The starting design was an antibody Fv modelled against an antitoxin, with all three VH loops and the third loop of VL on the target.

Target sequence: MKRIEINKYIVADPQVCHGKPTFVGTRVMVWQVLEMLSAGESSKQIMEAFSSLTERHIKAALDYASSITREGYVVINPKIQVPA

Starting design: VH: QVQLQESGPGLVKPSETLSLTCTVSGGSVSSSLYDWGWIRQPPGKGLEWIGSIDYNGDAYYNPSLKSRVTISVDTSKNQFSLKMNSMTAADTAVYYCAREGGLYDSSGTYTTADVIDYWGQGTLVTVSS VL: QSALTQPPSVSGAPGQRVAISCTGSSANIGGDLSVHWYQQLPRTAPKLLIYGNSNRPSGVPDRFSGSQSGTSASLVITGLQPEDEADYFCQSLDTKLQAYVFGTGTKVTVL

In silico complex, binder last:
Amino acid sequence: MKRIEINKYIVADPQVCHGKPTFVGTRVMVWQVLEMLSAGESSKQIMEAFSSLTERHIKAALDYASSITREGYVVINPKIQVPA
Amino acid sequence: QVQLQESGPGLVKPSETLSLTCTVSGGSVSSSLYDWGWIRQPPGKGLEWIGSIDYNGDAYYNPSLKSRVTISVDTSKNQFSLKMNSMTAADTAVYYCAREGGLYDSSGTYTTADVIDYWGQGTLVTVSS
Amino acid sequence: QSALTQPPSVSGAPGQRVAISCTGSSANIGGDLSVHWYQQLPRTAPKLLIYGNSNRPSGVPDRFSGSQSGTSASLVITGLQPEDEADYFCQSLDTKLQAYVFGTGTKVTVL
């Protein structure tokens, strides 16, 4: 698996969190932030939980999710479907 | 290599609007890997970040300037621009455009997202009646 | 606007070591945020010197080094040379302001 720079704030590095998308320079996975947002947590609550993140990082997570879903759905594992 | 070039008037009258453009060559303002920023330096003084714009056209501003600044991007010309209203003598400065992004560390990890790795040469803007 | 505090000037003879401090707060340097350093030669634009606290971009000599501890960072120049005479600025993100903040700047003089 190769390292992929997804955008300014997000990278998939095989040596970090098994290659799951993380915020650059951290071990915080993008899916963790997206789940907090879907649970109704505010940007302030997310930044309190992950002090290395800013509103720009949270926006970048949404931009990434938007980009993926604009091209259709992604099947990462045929036995498990990842919600858009 | 990426190059940034500021253009615009060097003289602005008090209360009028500054308009500057940065032309990017050797790279693309549409890249999701970078934000594009404006930074200023009053003569003999330090650096102040004005604001930045991402590839989607969403801008972020220094809170101290937010009320009078607009940054925009024109992907067809590979340019981004600064508009600053209500100029005063205190706004006299060298204005730089800049690229903001990440770099690899010595271990080969892409670890920083907020580095200013390329700067324009700067353009002096004087506010004078 | 918050700024990171730097000494206004430091000086040294050729071959000596100088250090430049950069002092911030828990909203920036002390908040797990990286410090970057820029060198500004007279009448030129700043140039990236150190990023991510301690990394050197290609072309920057190894006599330049950076470190961070607590709410402070330090740039060290060993083997000081005449061409090192310049202004040096630190920079960090400030999460309270949601803004980049720069240090007040340090002029390095080579005696």
């Amino acid at each position: 698996m190769k390292r992929i720079e997804i955008n300014k704030y997000i990278v998939a590095d095989p040596q970090v969190c098994h290659g799951k998308p993380t915020f650059v320079g951290t071990r915080v996975m993008v899916w963790q932030v997206l789940e907090m947002l879907s649970a109704g947590e505010s940007s302030k609550q997310i930044m309190e939980a992950f002090s290395s993140l800013t509103e720009r990082h949270i926006k970048a997570a949404l931009d990434y999710a938007s980009s993926i879903t604009r091209e259709g759905y992604v099947v990462i594992n045929p036995k498990i479907q990842v919600p858009a | 290599q990426v190059q940034l070039q500021e253009s615009g008037p060097g003289l602005v009258k008090p209360s009028e609007t500054l308009s500057l453009t940065c032309t990017v060559s050797g790279g693309s303002v549409s890249s999701s890997l970078y934000d594009w920023g404006w930074i200023r330096q009053p003569p003999g003084k330090g650096l102040e970040w004005i604001g930045s714009i991402d590839y989607n056209g969403d801008a972020y501003y220094n809170p101290s300037l937010k009320s009078r600044v607009t940054i925009s991007v024109d992907t067809s010309k590979n340019q981004f621009s600064l508009k600053m209203n209500s100029m005063t003598a205190a706004d006299t400065a060298v204005y730089y455009c800049a690229r903001e992004g990440g770099l690899y560390d010595s271990s080969g990890t892409y670890t920083t997202a907020d580095v200013i790795d390329y700067w324009g040469q700067g353009t002096l803007v004087t506010v004078s009646s | 606007q918050s700024a990171l505090t730097q000494p206004p000037s430091v000086s040294g003879a050729p071959g000596q070591r100088v250090a430049i401090s950069c002092t911030g707060s828990s909203a920036n340097i002390g908040g797990d945020l990286s410090v970057h350093w820029y060198q500004q030669l007279p009448r030129t634009a700043p140039k990236l010197l150190i990023y991510g606290n301690s990394n050197r971009p290609s072309g920057v000599p190894d006599r330049f080094s950076g470190s961070q501890s607590g709410t402070s960072a330090s740039l060290v120049i060993t083997g000081l040379q005449p061409e090192d005479e310049a202004d040096y600025f630190c920079q960090s993100l400030d999460t309270k302001l949601q803004a980049y903040v720069f240090g007040t700047g340090t002029k390095v003089t080579v005696l």

Numbering is sequential along each chain, and residues without a VH or VL label belong to the target. VH Asp35 and VH Glu100 formed salt bridges with Lys8, while VH Asp54 and VH Asp58 paired with Lys59. VH Tyr104 and VH Tyr110 lay over a patch formed by Arg3, Glu5, Val11 and Val24, and VL rested against Thr54 and Glu55. All structures and binding changes here were computed, and none was measured in the lab.

Predicted binding for the variant with VH Ser32Gln and VH Thr111Gly was stronger than for the start. The glutamine, in CDR-H1, kept the serine's contacts with Ile6, Asn7 and Lys8. The glycine, in CDR-H3, made a backbone hydrogen bond to Gly25, which the threonine had only brushed, and VH Asp114 now reached Lys8 and Tyr9. A more flexible loop may have settled better, though neither substitution was tested alone. This became the working design.

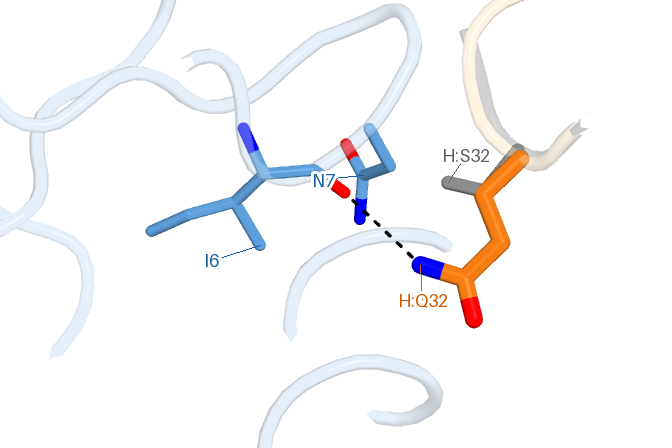
VH Ser32Gln beside Ile6 and Asn7, with the old side chain gray, the new one orange and target residues blue. In every panel, a dashed line is a polar contact in that particular model; the text counts only contacts that most of the models share.

The binding prediction for VH Thr109Leu with VH Ala113Val, both in CDR-H3, was a loss. The leucine packed against Gln15, and the valine extended the alanine's contact with Tyr9 to Lys8 and Val24. However, VH Asp114 lost its salt bridge to Lys8, and VH Gln32 its hydrogen bond to Ile6. The added packing may have displaced more useful polar contacts, and the pair was dropped.

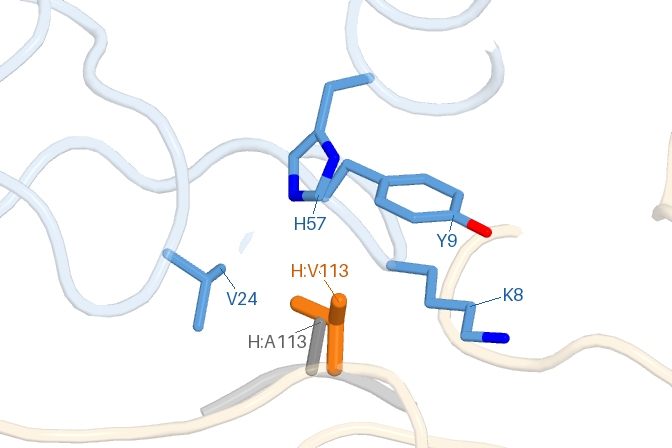
VH Ala113Val with target Lys8, Tyr9, Val24 and His57.

The VH Asp114Glu variant lost predicted affinity. The longer CDR-H3 side chain still hydrogen-bonded to Tyr9 but no longer paired with Lys8. Since the charge was unchanged, the placement of the carboxylate probably mattered.

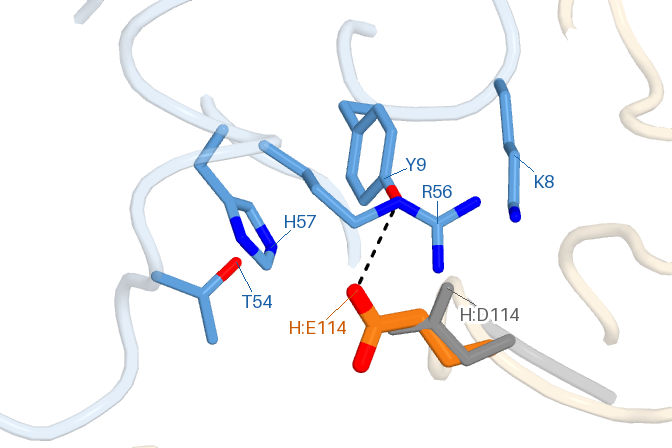
VH Asp114Glu among target Lys8, Tyr9, Thr54, Arg56 and His57.

When VH Gly101Lys and VL Asp32Trp were modelled together, the complex was greatly destabilized. The original residues, in CDR-H3 and CDR-L1, had only grazed Lys8 and Ser51, respectively. No reliable pose emerged, so contacts could not explain the loss, although added bulk or a positive charge near Lys8 could have contributed.

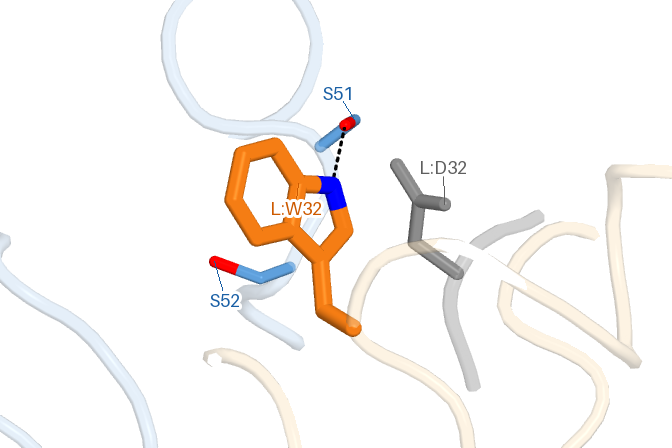
VL Asp32Trp near target Ser51 and Ser52.

With VH Glu100Trp in place, the target was predicted to be engaged far less well than by the working design. This CDR-H3 glutamate had formed a salt bridge with Lys8, and the variant could not be placed with confidence. A large, neutral ring presumably suited this charged site poorly.

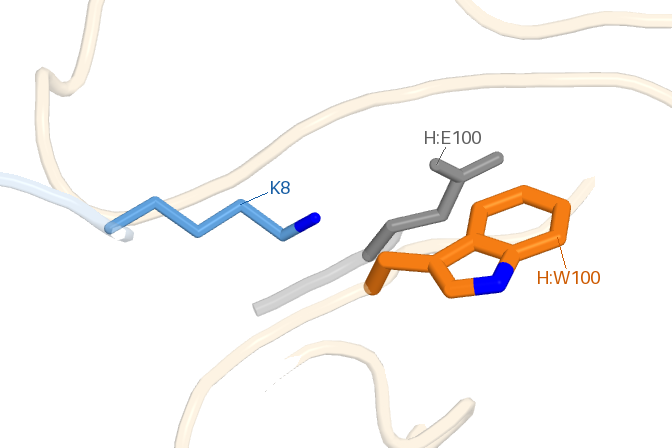
VH Glu100Trp beside target Lys8.

The VL Tyr100Leu substitution enhanced predicted affinity. The CDR-L3 tyrosine had by now only a marginal contact with Lys8, and the leucine made no lasting contact at all. In CDR-L1, however, VL Asp32 gained packing against Thr26 and VL Leu33 against Ser52, while Tyr9 switched its hydrogen bond from VH Asp114 to VH Asp35. The benefit was probably indirect, with the smaller residue letting neighbouring loops settle. It joined the working design.

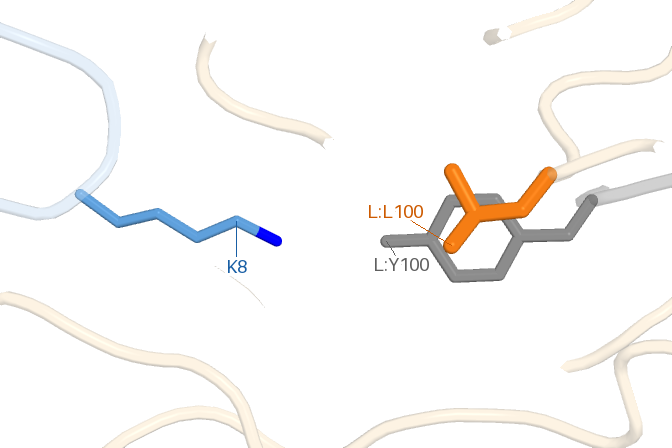
VL Tyr100Leu shown with target Lys8.

Modelled binding for VH Asp54Trp with VH Gly111His was far weaker than for the working design. The CDR-H2 aspartate had formed salt bridges with Arg56 and Lys59, despite lying near the like charge of Asp63. Tryptophan exchanged these for packing against Asn7, Tyr9, Ala60 and Asp63, while histidine traded the glycine's bond to Gly25 for contact with Val24. The new packing apparently could not replace the polar interactions.

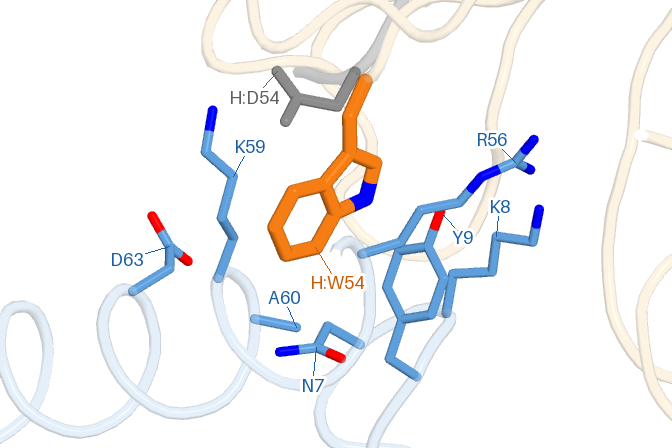
VH Asp54Trp among target Asn7, Tyr9, Arg56, Lys59, Ala60 and Asp63.

For VH Gln32Trp with VH Tyr104Lys, the prediction was a large loss. The glutamine had hydrogen-bonded to the Ile6 backbone, and the CDR-H3 tyrosine had covered Arg3, Glu5, Val11 and Val24. The variant gave no trustworthy pose, and either substitution could have been responsible.

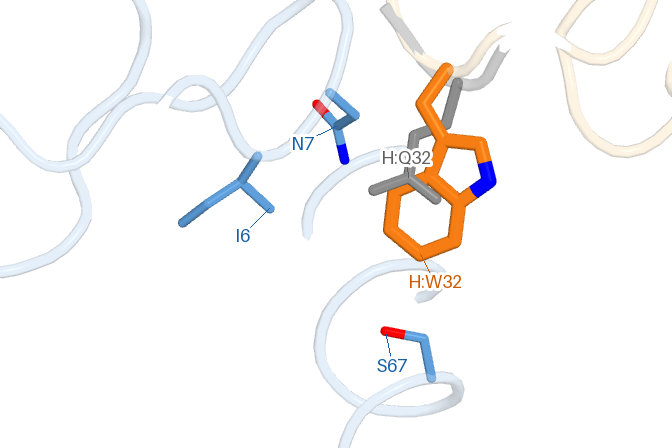
VH Gln32Trp with target Ile6, Asn7 and Ser67.

The VL Thr95Gln variant brought a drop in computed affinity. In CDR-L3, threonine had rested against Ser52 and Thr54, whereas glutamine reached the backbone of Met47, Phe50, Ser51 and Leu53 with hydrogen bonds. These contacts did not explain the loss, though ordering a long polar side chain and stripping away its water can cost more than new bonds return.

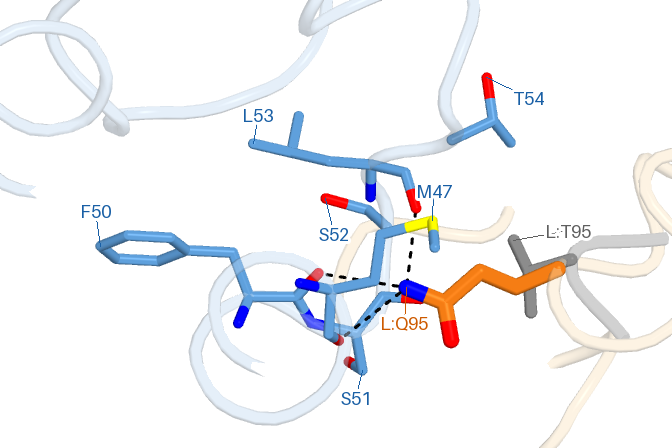
VL Thr95Gln beside target Met47 and the stretch from Phe50 to Thr54.

Modelling VH Asp58Ile with VH Thr109Arg gave a much less stable complex. The isoleucine, in CDR-H2, still touched Lys59 but could not keep the salt bridge, and nearby VH Asn56 lost its hydrogen bond to Asp63. The arginine gave up the threonine's hydrogen bond to Gln15 and scarcely reached Asp13. The missing charge pair was a plausible cause, but it was not isolated.

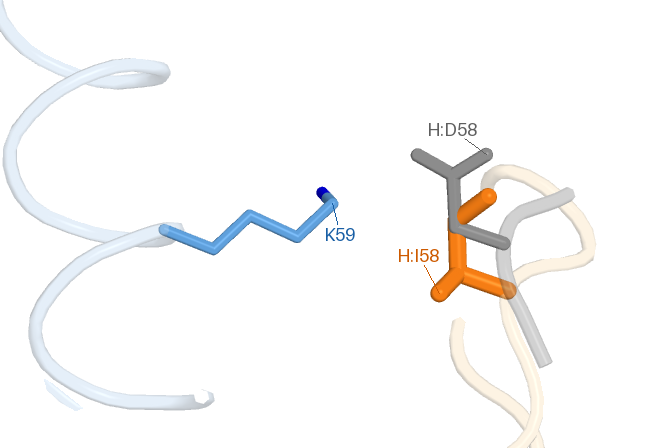
VH Asp58Ile beside target Lys59.

With VH Tyr34Arg and VH Thr109Lys in place, predicted engagement was better than with the working design. The CDR-H1 arginine only skimmed Lys8, as the tyrosine had, and the lysine exchanged the hydrogen bond to Gln15 for a faint contact with Asp13. The contacts left this gain unexplained, but it suggested that the bond to Gln15 was dispensable. Both substitutions were carried forward.

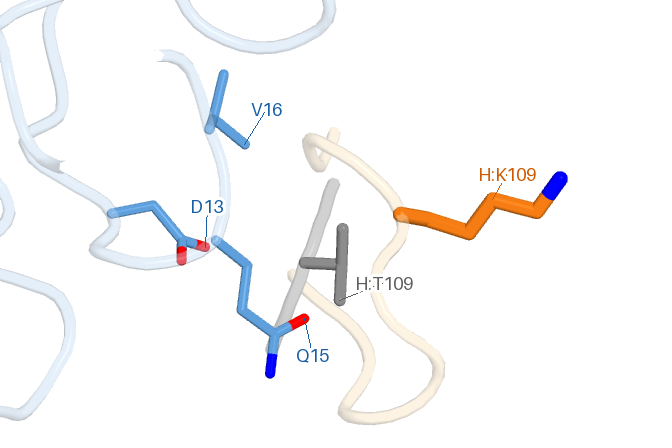
VH Thr109Lys with target Asp13, Gln15 and Val16.

The substitutions VH Asp54Ile and VL Gln98Lys sharply reduced predicted affinity. The aspartate had paired with Arg56 and Lys59, and the CDR-L3 glutamine had lain against Thr54 and bonded to the Glu55 backbone. The new pose was too uncertain to interpret, but removing an acid and adding a base near this positive helix was probably unfavorable.

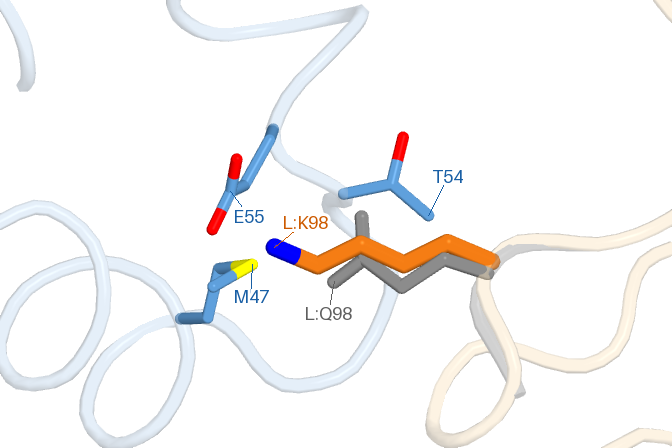
VL Gln98Lys, with the variant laid onto the earlier design's pose, near target Met47, Thr54 and Glu55.

Expected binding for VH Leu33Lys with VH Tyr104Glu fell far below that of the working design. The CDR-H1 lysine kept the leucine's contact with Glu5 but not with Asn7. The glutamate gave up the tyrosine's broad packing and set a negative charge near Glu5, so repulsion may have compounded the lost surface.

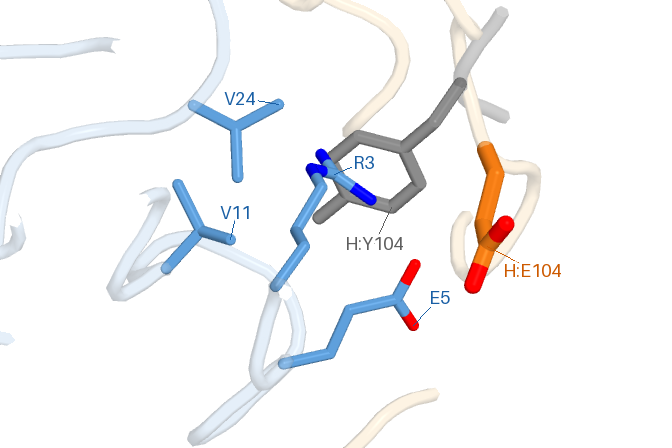
VH Tyr104Glu with target Arg3, Glu5, Val11 and Val24.

The computed result for VH Ala113Trp was a large loss. Alanine had fitted against Lys8 and Val24, and with tryptophan no dependable pose was found. Together with the earlier valine variant, this suggested little spare room here.

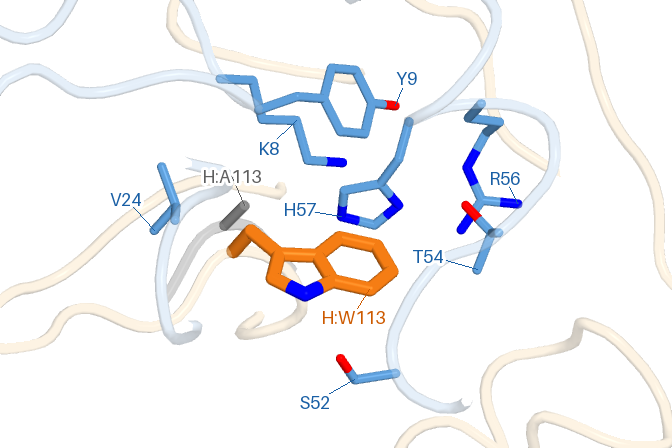
VH Ala113Trp among target Lys8, Tyr9, Val24, Ser52, Thr54, Arg56 and His57.

The variant combining VH Tyr104Glu with VL Leu33Phe showed a steep fall in predicted affinity. Neither new residue held a steady contact, so the tyrosine's packing and the leucine's contact with Ser52 both disappeared. VH Tyr60 also lost a hydrogen bond to Tyr9. The glutamate had now appeared in two large losses, though never alone.

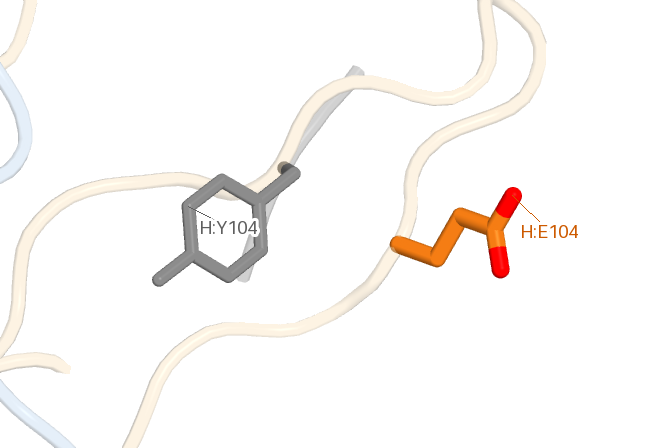
VH Tyr104Glu, with the old binder laid onto the new pose and no target residue close enough to draw.

The VH Tyr104Ser substitution reduced predicted affinity. Serine hydrogen-bonded to Arg3 but could not cover the patch that ran across Glu5, Val11 and Val24. As a lone change, it gave the clearest evidence that the ring's broad surface was useful.

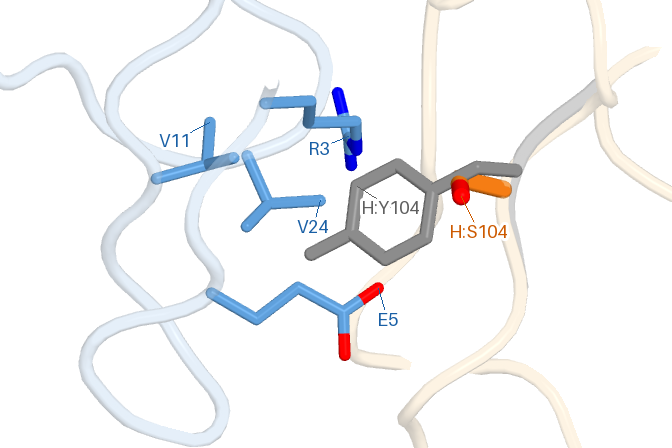
VH Tyr104Ser with target Arg3, Glu5, Val11 and Val24.

The best design overall carried VH Ser32Gln, VH Tyr34Arg, VH Thr109Lys, VH Thr111Gly and VL Tyr100Leu. It was predicted to bind far better than the start, with a confidently modelled interface.

Final design: VH: QVQLQESGPGLVKPSETLSLTCTVSGGSVSSQLRDWGWIRQPPGKGLEWIGSIDYNGDAYYNPSLKSRVTISVDTSKNQFSLKMNSMTAADTAVYYCAREGGLYDSSGKYGTADVIDYWGQGTLVTVSS VL: QSALTQPPSVSGAPGQRVAISCTGSSANIGGDLSVHWYQQLPRTAPKLLIYGNSNRPSGVPDRFSGSQSGTSASLVITGLQPEDEADYFCQSLDTKLQALVFGTGTKVTVL

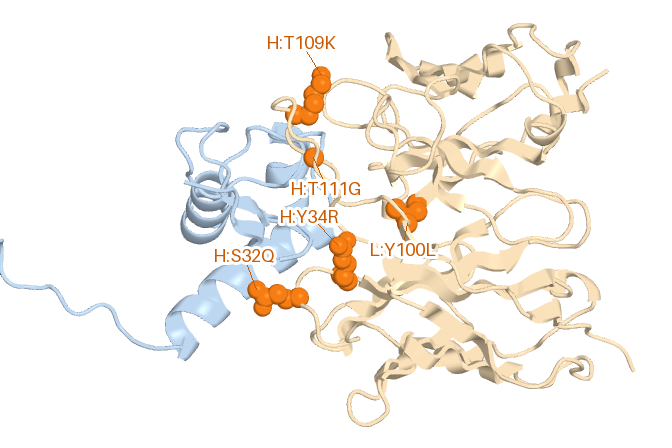
The whole final complex, with the target pale blue, the binder pale orange and side chains that differ from the start as orange spheres.

The predictions favored acids facing the target's basic residues: VH Asp35 and VH Glu100 at Lys8, VH Asp54 at Arg56 and Lys59, and VH Asp58 at Lys59, with aspartate preferred to glutamate at VH 114. They also favored a broad aromatic side chain at VH 104 over Val11 and Val24, a small one at VH 113, and a compact threonine at VL 95 against Ser52 and Thr54. Gains came in variants that kept this core and changed residues around it, including a glycine at VH 111 and a leucine at VL 100. The changes to avoid, bearing in mind that many were tested only in pairs, were replacing the paired acids with hydrophobic residues, adding tryptophan at close contacts, placing a negative charge near Glu5, and trading established packing for extra hydrogen bonds.